User: The target is a CRM domain-containing protein from Pseudomonadota, possibly just one domain of it. The site spans helices and their neighbouring loops.

Target sequence: MLNLSVSQRLELKGRAHALKPVVIIGNAGLTPAVLDEIERSLKSHDLLKIRVMNDDRELRESMLQEICEVLKAGPVQHIGKMLVVYRPLQTPIAKTPKRPKGKQLTKKQLASRN

Starting nanobody: EVQLLESGGGEVQPGGSLRLSCAASGFTISNKYMSWYRQAPGKQREWVSTIKVRDKTEYAESVKGRFTISRDNAKNTLYLQMSSLRAEDTAVYYCAKTFLGNANFGEDAVIYWGQGTLVTVKP

Co-folded model of the target and the binder:
Amino acid sequence: MLNLSVSQRLELKGRAHALKPVVIIGNAGLTPAVLDEIERSLKSHDLLKIRVMNDDRELRESMLQEICEVLKAGPVQHIGKMLVVYRPLQTPIAKTPKRPKGKQLTKKQLASRN
Amino acid sequence: EVQLLESGGGEVQPGGSLRLSCAASGFTISNKYMSWYRQAPGKQREWVSTIKVRDKTEYAESVKGRFTISRDNAKNTLYLQMSSLRAEDTAVYYCAKTFLGNANFGEDAVIYWGQGTLVTVKP
Repeated sequence: MLNLSVSQRLELKGRAHALKPVVIIGNAGLTPAVLDEIERSLKSHDLLKIRVMNDDRELRESMLQEICEVLKAGPVQHIGKMLVVYRPLQTPIAKTPKRPKGKQLTKKQLASRN
Repeated sequence: EVQLLESGGGEVQPGGSLRLSCAASGFTISNKYMSWYRQAPGKQREWVSTIKVRDKTEYAESVKGRFTISRDNAKNTLYLQMSSLRAEDTAVYYCAKTFLGNANFGEDAVIYWGQGTLVTVKP
């Protein structure tokens, strides 16, 4: 699993406040299909909120740990029935750097950009 | 990178005992669902036992009172203590990691399988 520093967790908890859960773990448990759904969401979002319907806190905590171990994510938070996980996006390698601002910055480009 | 490595299989007389071990790597077994399955010659693989969160245990009816599942979290190792062995216990025994929260322990609950260890109870 990914290790998070104290300052990283603090920032991520702040970002998590506004999130709505995008994955629900229901009565069938943390199935392979649910893990696949979490993985797909982590490919698009670095921070993810997950709702767990089960009332057993120890089971929910074990689910948080397993998700992070399997998907190489970092545990951010477990409050109530909500789990928050973080994984940096694996951005496709963008070999083209941003165009140098000095070369294209002010050429009438401002007016002409398609 | 996940591995489940069983050991401790062998030949034993009826009424005898064996202890199977399963060393796990690539994940932590503590507070997870870990299971044993077995496959007798010519039969379907069947569930034997599961250890759950807080070390709650469940057993197939055919092994209740004879087999004990346990784990050593410091060694990341799952155990199956088998006692009062019978000829019908002859099988390849598989260590497995099963997904959390499921009450149905069919093969479709398994995330990772071990390679198996053979237990033979001489008739």

How do they meet?

Reply: Every structure and binding outcome here is a prediction from a modelled interface, not a measurement. Numbering is sequential along each chain, without an antibody scheme. The binder's CDR1 faces the target helix carrying Glu58, Leu59, Ser62, Glu66 and Glu69. CDR2 sits by Asp56 and that helix's start, while CDR3 lies between the helix and target Leu30, Thr31 and Pro32. This design is our first reference.

User: What does the first round, Arg54→Lys in CDR2, do?

Reply: Predicted binding is about the same, so the reference stays. Lysine still rests against target Glu58 but lacks arginine's salt bridge to Asp56, suggesting that this bridge is dispensable when the positive charge remains.

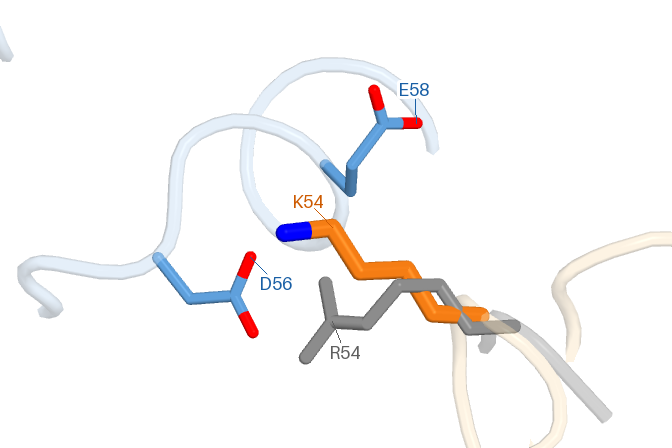
Arg54→Lys beside target Asp56 and Glu58, with the old side chain gray, the new one orange and target residues blue. In every panel, a dashed line is a polar contact in that particular model; the discussion ignores those that don't recur across predictions.

User: And Val53→Tyr, next door?

Reply: It is predicted to bind far more weakly and is dropped. Valine makes a hydrophobic contact with target Leu59. The tyrosine variant has no reliable pose, so crowding by the ring is only a possible explanation.

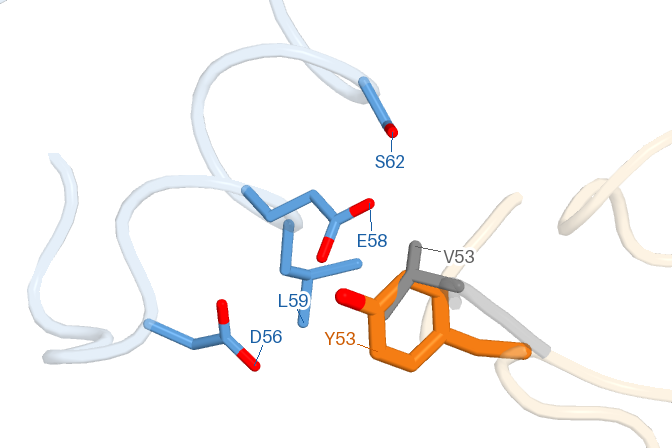
Val53→Tyr with target Asp56, Glu58, Leu59 and Ser62.

User: What about Asn102→Thr in CDR3?

Reply: The predicted effect is positive, and this becomes the reference. Asparagine grazes target Ala28, and threonine grazes both Ala28 and Gly29. Such faint contacts explain little, though the branched side chain may help shape the loop.

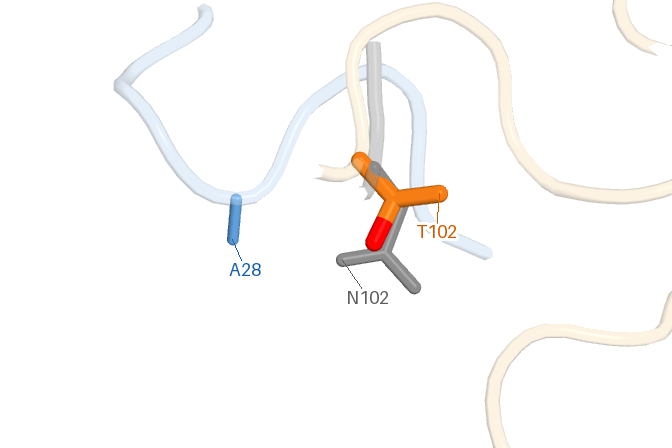
Asn102→Thr beside target Ala28.

User: How does Asn31→Tyr in CDR1 fare?

Reply: It is predicted to impair binding greatly, so Asn31 stays. The backbone hydrogen bond to target Ser62 survives, but the hydrogen bond to Glu58 disappears. A small polar side chain may suit this helix surface better than a large ring.

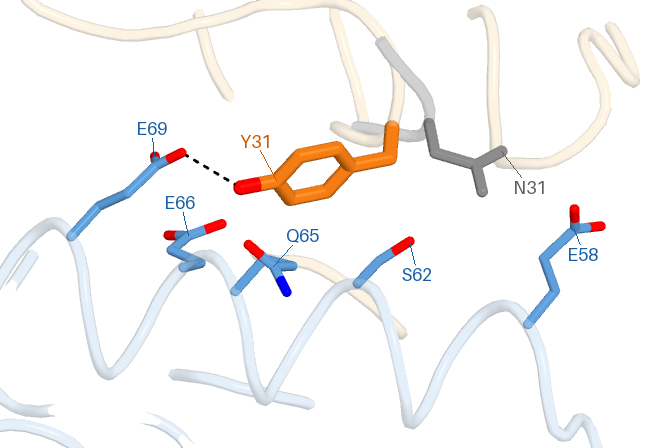
Asn31→Tyr with target Glu58, Ser62, Gln65, Glu66 and Glu69.

User: And Ala103→Lys in CDR3?

Reply: This variant is predicted to bind more tightly, and Lys103 joins Thr102 in the reference. Neither alanine nor lysine touches the target consistently here, so direct contacts don't explain the gain.

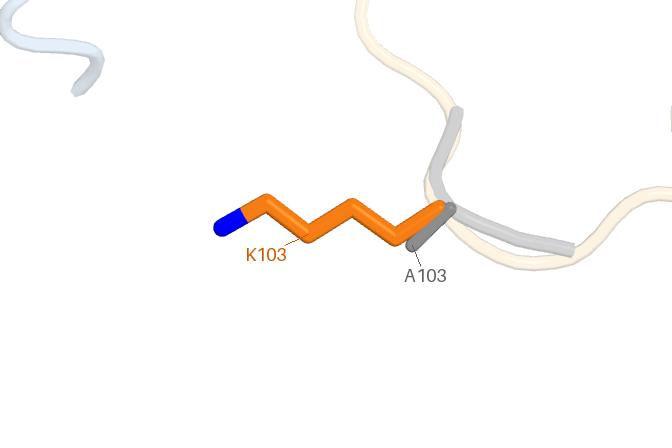
Ala103→Lys, with no target residue near enough to draw.

User: What happens with Asn31→Lys + Lys97→His + Thr102→Tyr?

Reply: The result is expected to be a much weaker binder and is set aside. Position 31 keeps its backbone bond to target Ser62, and Tyr102 leans on target Thr31. In CDR3, however, Lys97's salt bridge to target Glu66 becomes a hydrogen bond from the mostly neutral histidine. Binder Thr28 also loses its bond to target Glu69, and Leu100 its packing against target Leu30. No single substitution can be blamed.

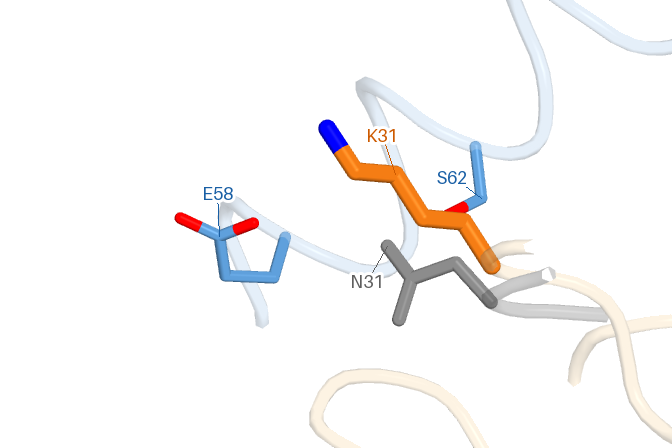
Asn31→Lys with target Glu58 and Ser62.

User: And Arg54→Ser + Gly101→Glu + Thr102→Ile?

Reply: The predicted effect is strongly negative, leaving the reference unchanged. No trustworthy pose emerges, so the reasons are tentative. Serine cannot replace the salt bridge to target Asp56, glutamate adds bulk and charge where glycine skims the target's Asn27 loop, Leu59 and Met63, and isoleucine removes a hydroxyl near Ala28.

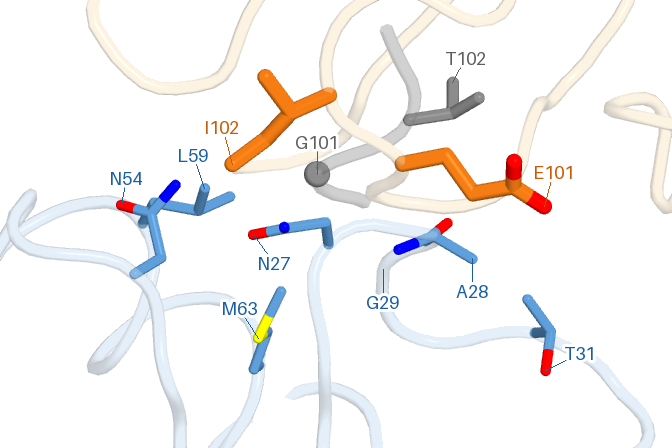
Gly101→Glu + Thr102→Ile laid onto the earlier pose, with target residues including Asn27, Ala28, Leu59 and Met63.

User: What does Val53→Leu do?

Reply: It is predicted to weaken binding sharply, so the reference holds. Both side chains lie against target Glu58 and Leu59. Elsewhere, binder Thr28 loses its hydrogen bond to target Glu69, hinting that the longer side chain disturbs the fit of CDR1.

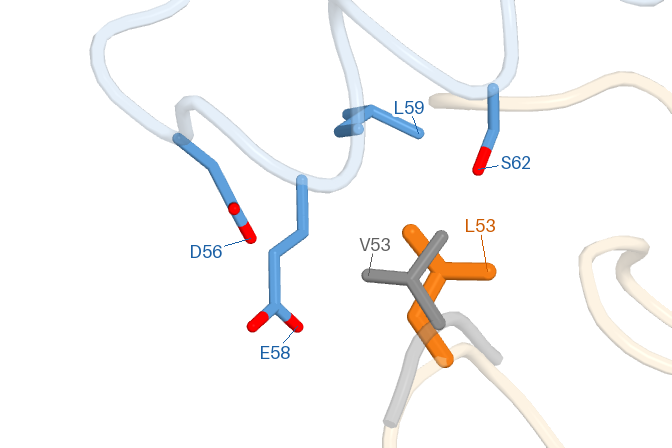
Val53→Leu with target Asp56, Glu58, Leu59 and Ser62.

User: What about Val53→Leu + Phe99→Ala + Ile111→Leu?

Reply: Together they are predicted to improve binding, and all three enter the reference. Leu53 keeps valine's partners. In CDR3, Phe99 covers target Thr31 and Pro32, whereas the small Ala99 sits against Leu30 and Thr31. Ile111 only brushes target Glu66, but Leu111 meets hydrophobic Pro32 and Leu35.

Binder Thr102 now hydrogen-bonds to the backbone of target Ala28, and Lys103 gains packing and a backbone-to-backbone bond with target Asn27. CDR1 gives up its hydrogen bonds to target Ser62 and Glu69 and its salt bridge to Glu69. Since Leu53 alone is unfavorable, its effect appears to depend on the accompanying substitutions.

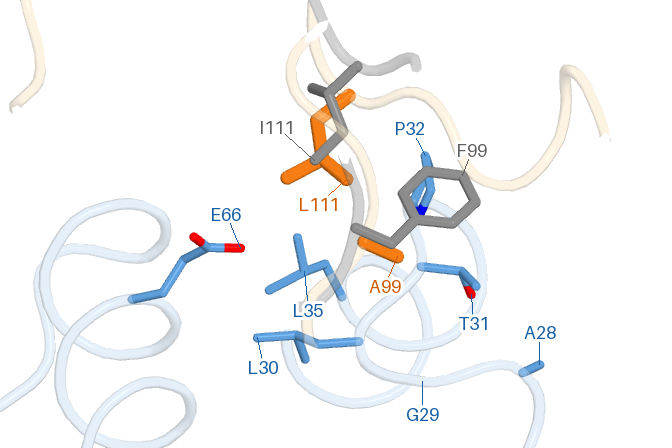
Phe99→Ala + Ile111→Leu with target residues including Leu30, Thr31, Pro32 and Leu35.

User: How does Lys103→Glu + Asp108→Gly + Leu111→Ile compare?

Reply: It is predicted to bind more weakly and is not kept. Glu103 preserves the contacts with target Asn27, and CDR3 position 108 still just grazes Thr31 and Pro32. The visible loss is at Ile111, which reaches target Pro32 but not Leu35.

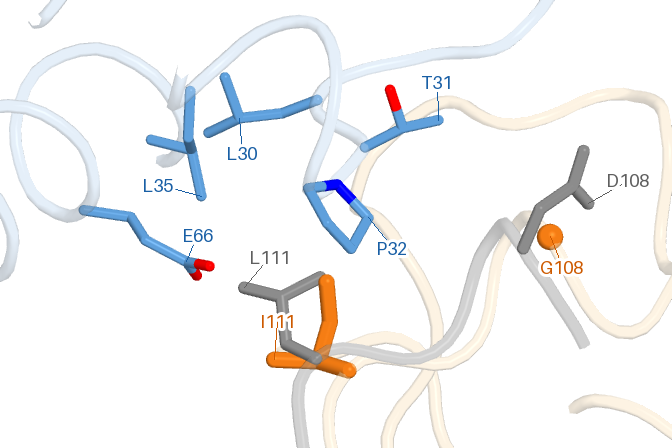
Leu111→Ile + Asp108→Gly with target Leu30, Thr31, Pro32, Leu35 and Glu66.

User: And Leu111→Ile alone?

Reply: This too is predicted to impair binding, so Leu111 stays. Contact with target Leu35 again vanishes. The two side chains are equal in size, which suggests that shape matters: leucine branches farther from the backbone.

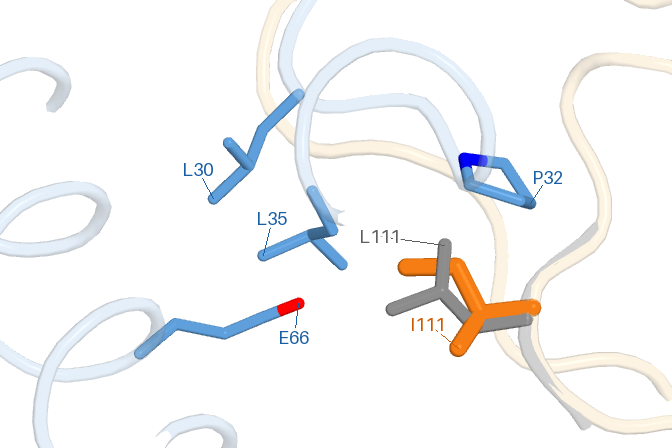
Leu111→Ile with target Leu30, Pro32, Leu35 and Glu66.

User: What comes of the round with Lys32→Val + Gly101→Glu + Ala109→Val?

Reply: A much weaker binder is expected, and the reference stands. In CDR1, Val32 loses lysine's light contact with target Glu66 and Glu69. In CDR3, Val109 merely brushes target Pro32, and Glu101 settles against Thr31. The pose shifts, adding contacts with target Ser62 and Glu66 but separating binder Tyr33 from Leu59 and Ala99 from Leu30, and breaking Lys97's salt bridge. Glycine's slot may have no room for glutamate, though that is not tested alone.

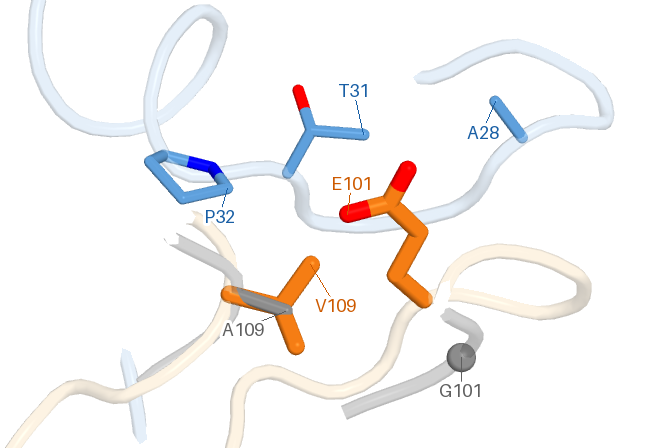
Gly101→Glu + Ala109→Val with target Ala28, Thr31 and Pro32, the old binder laid onto the new pose.

User: And Tyr33→Leu in CDR1?

Reply: The predicted effect is negative, so tyrosine remains. Its ring rests on target Leu59, while leucine, probably too short, finds no lasting contact. New packing between binder Arg54 and target Glu58 does not compensate.

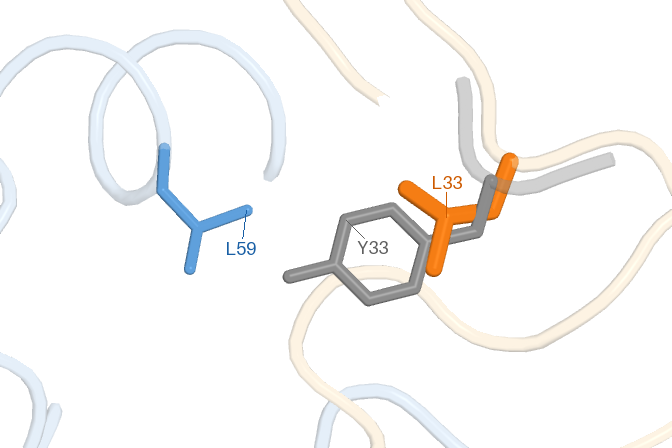
Tyr33→Leu beside target Leu59.

User: What about Lys103→Asn?

Reply: Predicted binding is essentially unchanged, and Lys103 stays. Asparagine keeps both the packing and the backbone-to-backbone bond with target Asn27, neither of which calls for a charge.

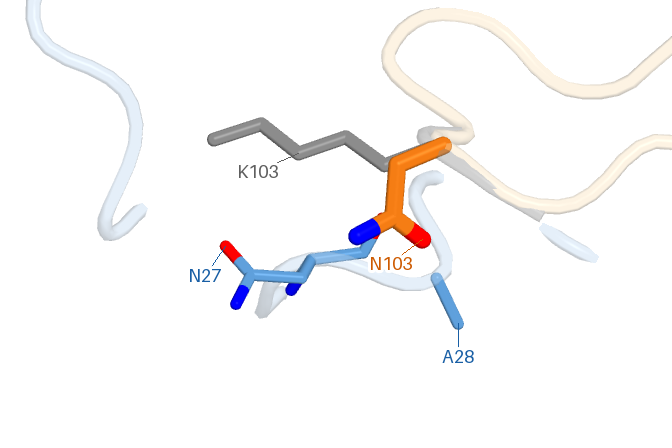
Lys103→Asn with target Asn27 and Ala28.

User: And Leu111→Tyr?

Reply: The predicted effect is neutral, so the reference keeps leucine. Tyrosine still covers target Pro32 and Leu35, and adds packing against Leu30 and Thr31 and hydrogen bonds to their backbone. Binder Arg54 also gains packing with target Glu58. Why these extra contacts bring no advantage is unclear.

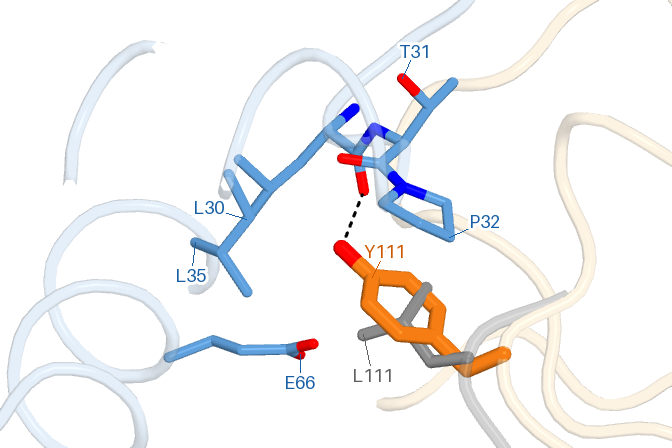
Leu111→Tyr with target Leu30, Thr31, Pro32, Leu35 and Glu66.

User: How does Tyr33→Ile + Leu53→His + Tyr112→Trp fare?

Reply: It is predicted to bind far more weakly and is discarded. Ile33 loses target Leu59. His53 keeps Leu59 but trades packing against Glu58 for a hydrogen bond to Asp56, and CDR3's Trp112 lacks tyrosine's faint contact with target Val70. The binder shifts, and Lys103 parts from target Asn27. Losing Tyr33 plausibly contributes, given the leucine result there.

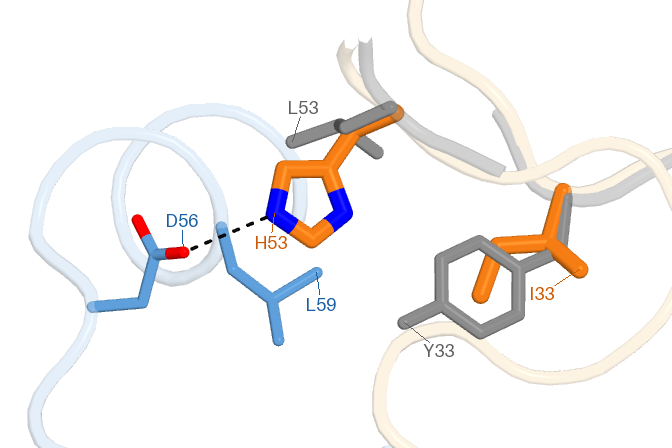
Leu53→His + Tyr33→Ile with target Asp56 and Leu59, the old binder laid onto the new pose.

User: What does Leu100→Tyr do in CDR3?

Reply: It is predicted to weaken binding, so Leu100 stays. Both residues bond backbone to backbone with target Leu30 and nestle among Leu59, Ser62, Met63 and Glu66. However, binder Leu111 loses target Leu35, so the larger ring may displace nearby packing.

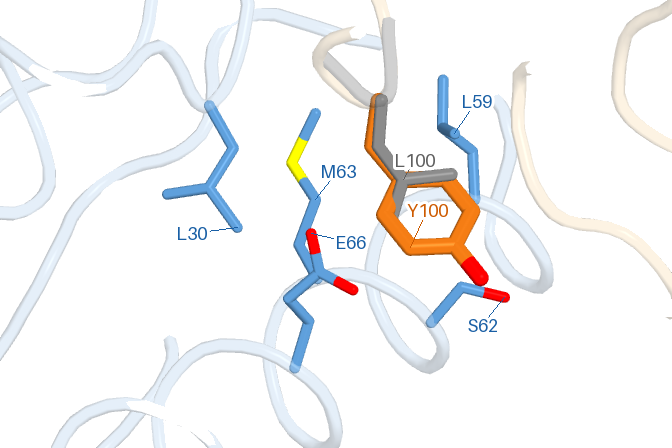
Leu100→Tyr with target Leu30, Leu59, Ser62, Met63 and Glu66, the old binder laid onto the new pose.

User: And Lys103→Tyr?

Reply: It is expected to bind about equally well, and the reference is unchanged. The backbone bond and packing with target Asn27 persist, again suggesting that this arrangement tolerates quite different side chains.

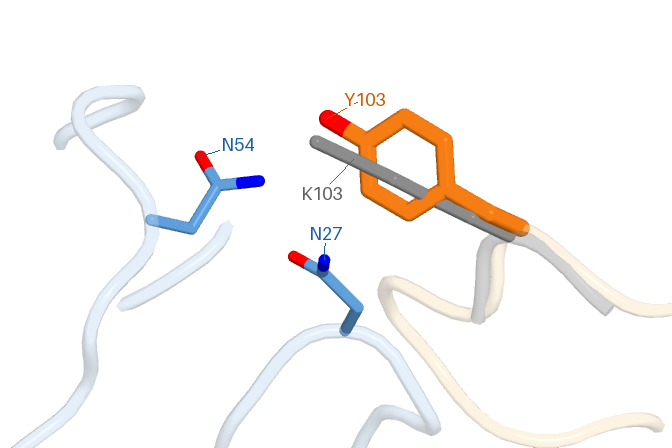
Lys103→Tyr with target Asn27 and Asn54.

User: What about Ala99→Gln + Leu100→Met + Gly101→Asn?

Reply: This is predicted to impair binding severely and is not adopted. Gln99 contacts target Leu35 in place of Leu30 and Thr31, and Asn101 leans on Thr31. Met100 keeps leucine's contacts and adds a backbone hydrogen bond to target Glu66, which Leu111 now also touches. But binder Thr102 and Lys103 lose their hold on target Ala28 and Asn27, perhaps because the added bulk reshapes CDR3.

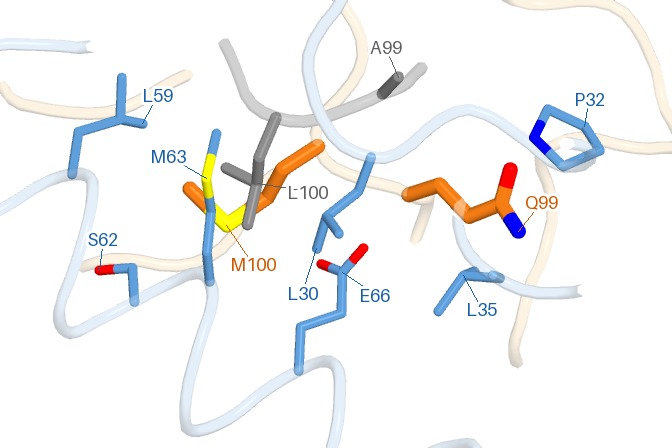
Leu100→Met + Ala99→Gln with target residues including Leu30, Leu35, Met63 and Glu66.

User: Which design ranks highest overall?

Reply: The one carrying Val53→Leu + Phe99→Ala + Asn102→Thr + Ala103→Lys + Ile111→Leu. It is predicted to bind far more tightly than the start, with a confidently modelled interface.

Its sequence: EVQLLESGGGEVQPGGSLRLSCAASGFTISNKYMSWYRQAPGKQREWVSTIKLRDKTEYAESVKGRFTISRDNAKNTLYLQMSSLRAEDTAVYYCAKTALGTKNFGEDAVLYWGQGTLVTVKP

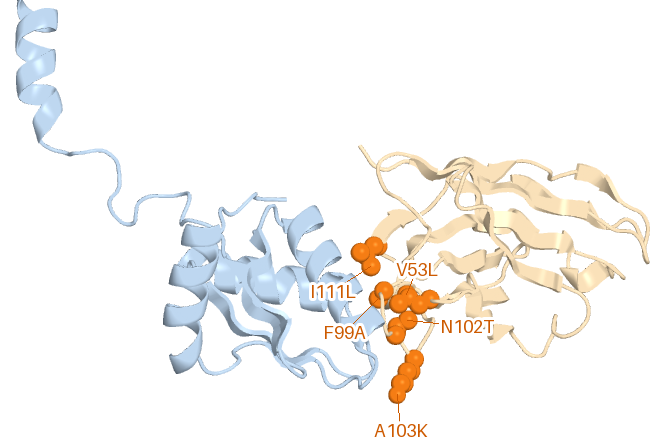
The final complex, with the target pale blue, the binder pale orange and side chains that differ from the start as orange spheres.

User: What does this target want from a binder?

Reply: The predictions favor a closely fitted hydrophobic centre: binder Leu100 against target Leu59 and Met63, Tyr33 on Leu59, and leucine or tyrosine at 111 reaching both Pro32 and Leu35. Position 53 suits an aliphatic side chain, with leucine favored only alongside Ala99 and Leu111.

Around that centre, the binder's positive Arg54 and Lys97 pair with the target's acidic Asp56, Glu58 and Glu66. Binder Leu100, Thr102 and position 103 hydrogen-bond to the target backbone at Leu30, Ala28 and Asn27, and lysine, asparagine or tyrosine serves at 103.

The predictions disfavor tyrosine at binder positions 31, 53 and 100, leucine at 33 and isoleucine at 111. They also argue for keeping Gly101, although its replacements appear only in combination with other substitutions.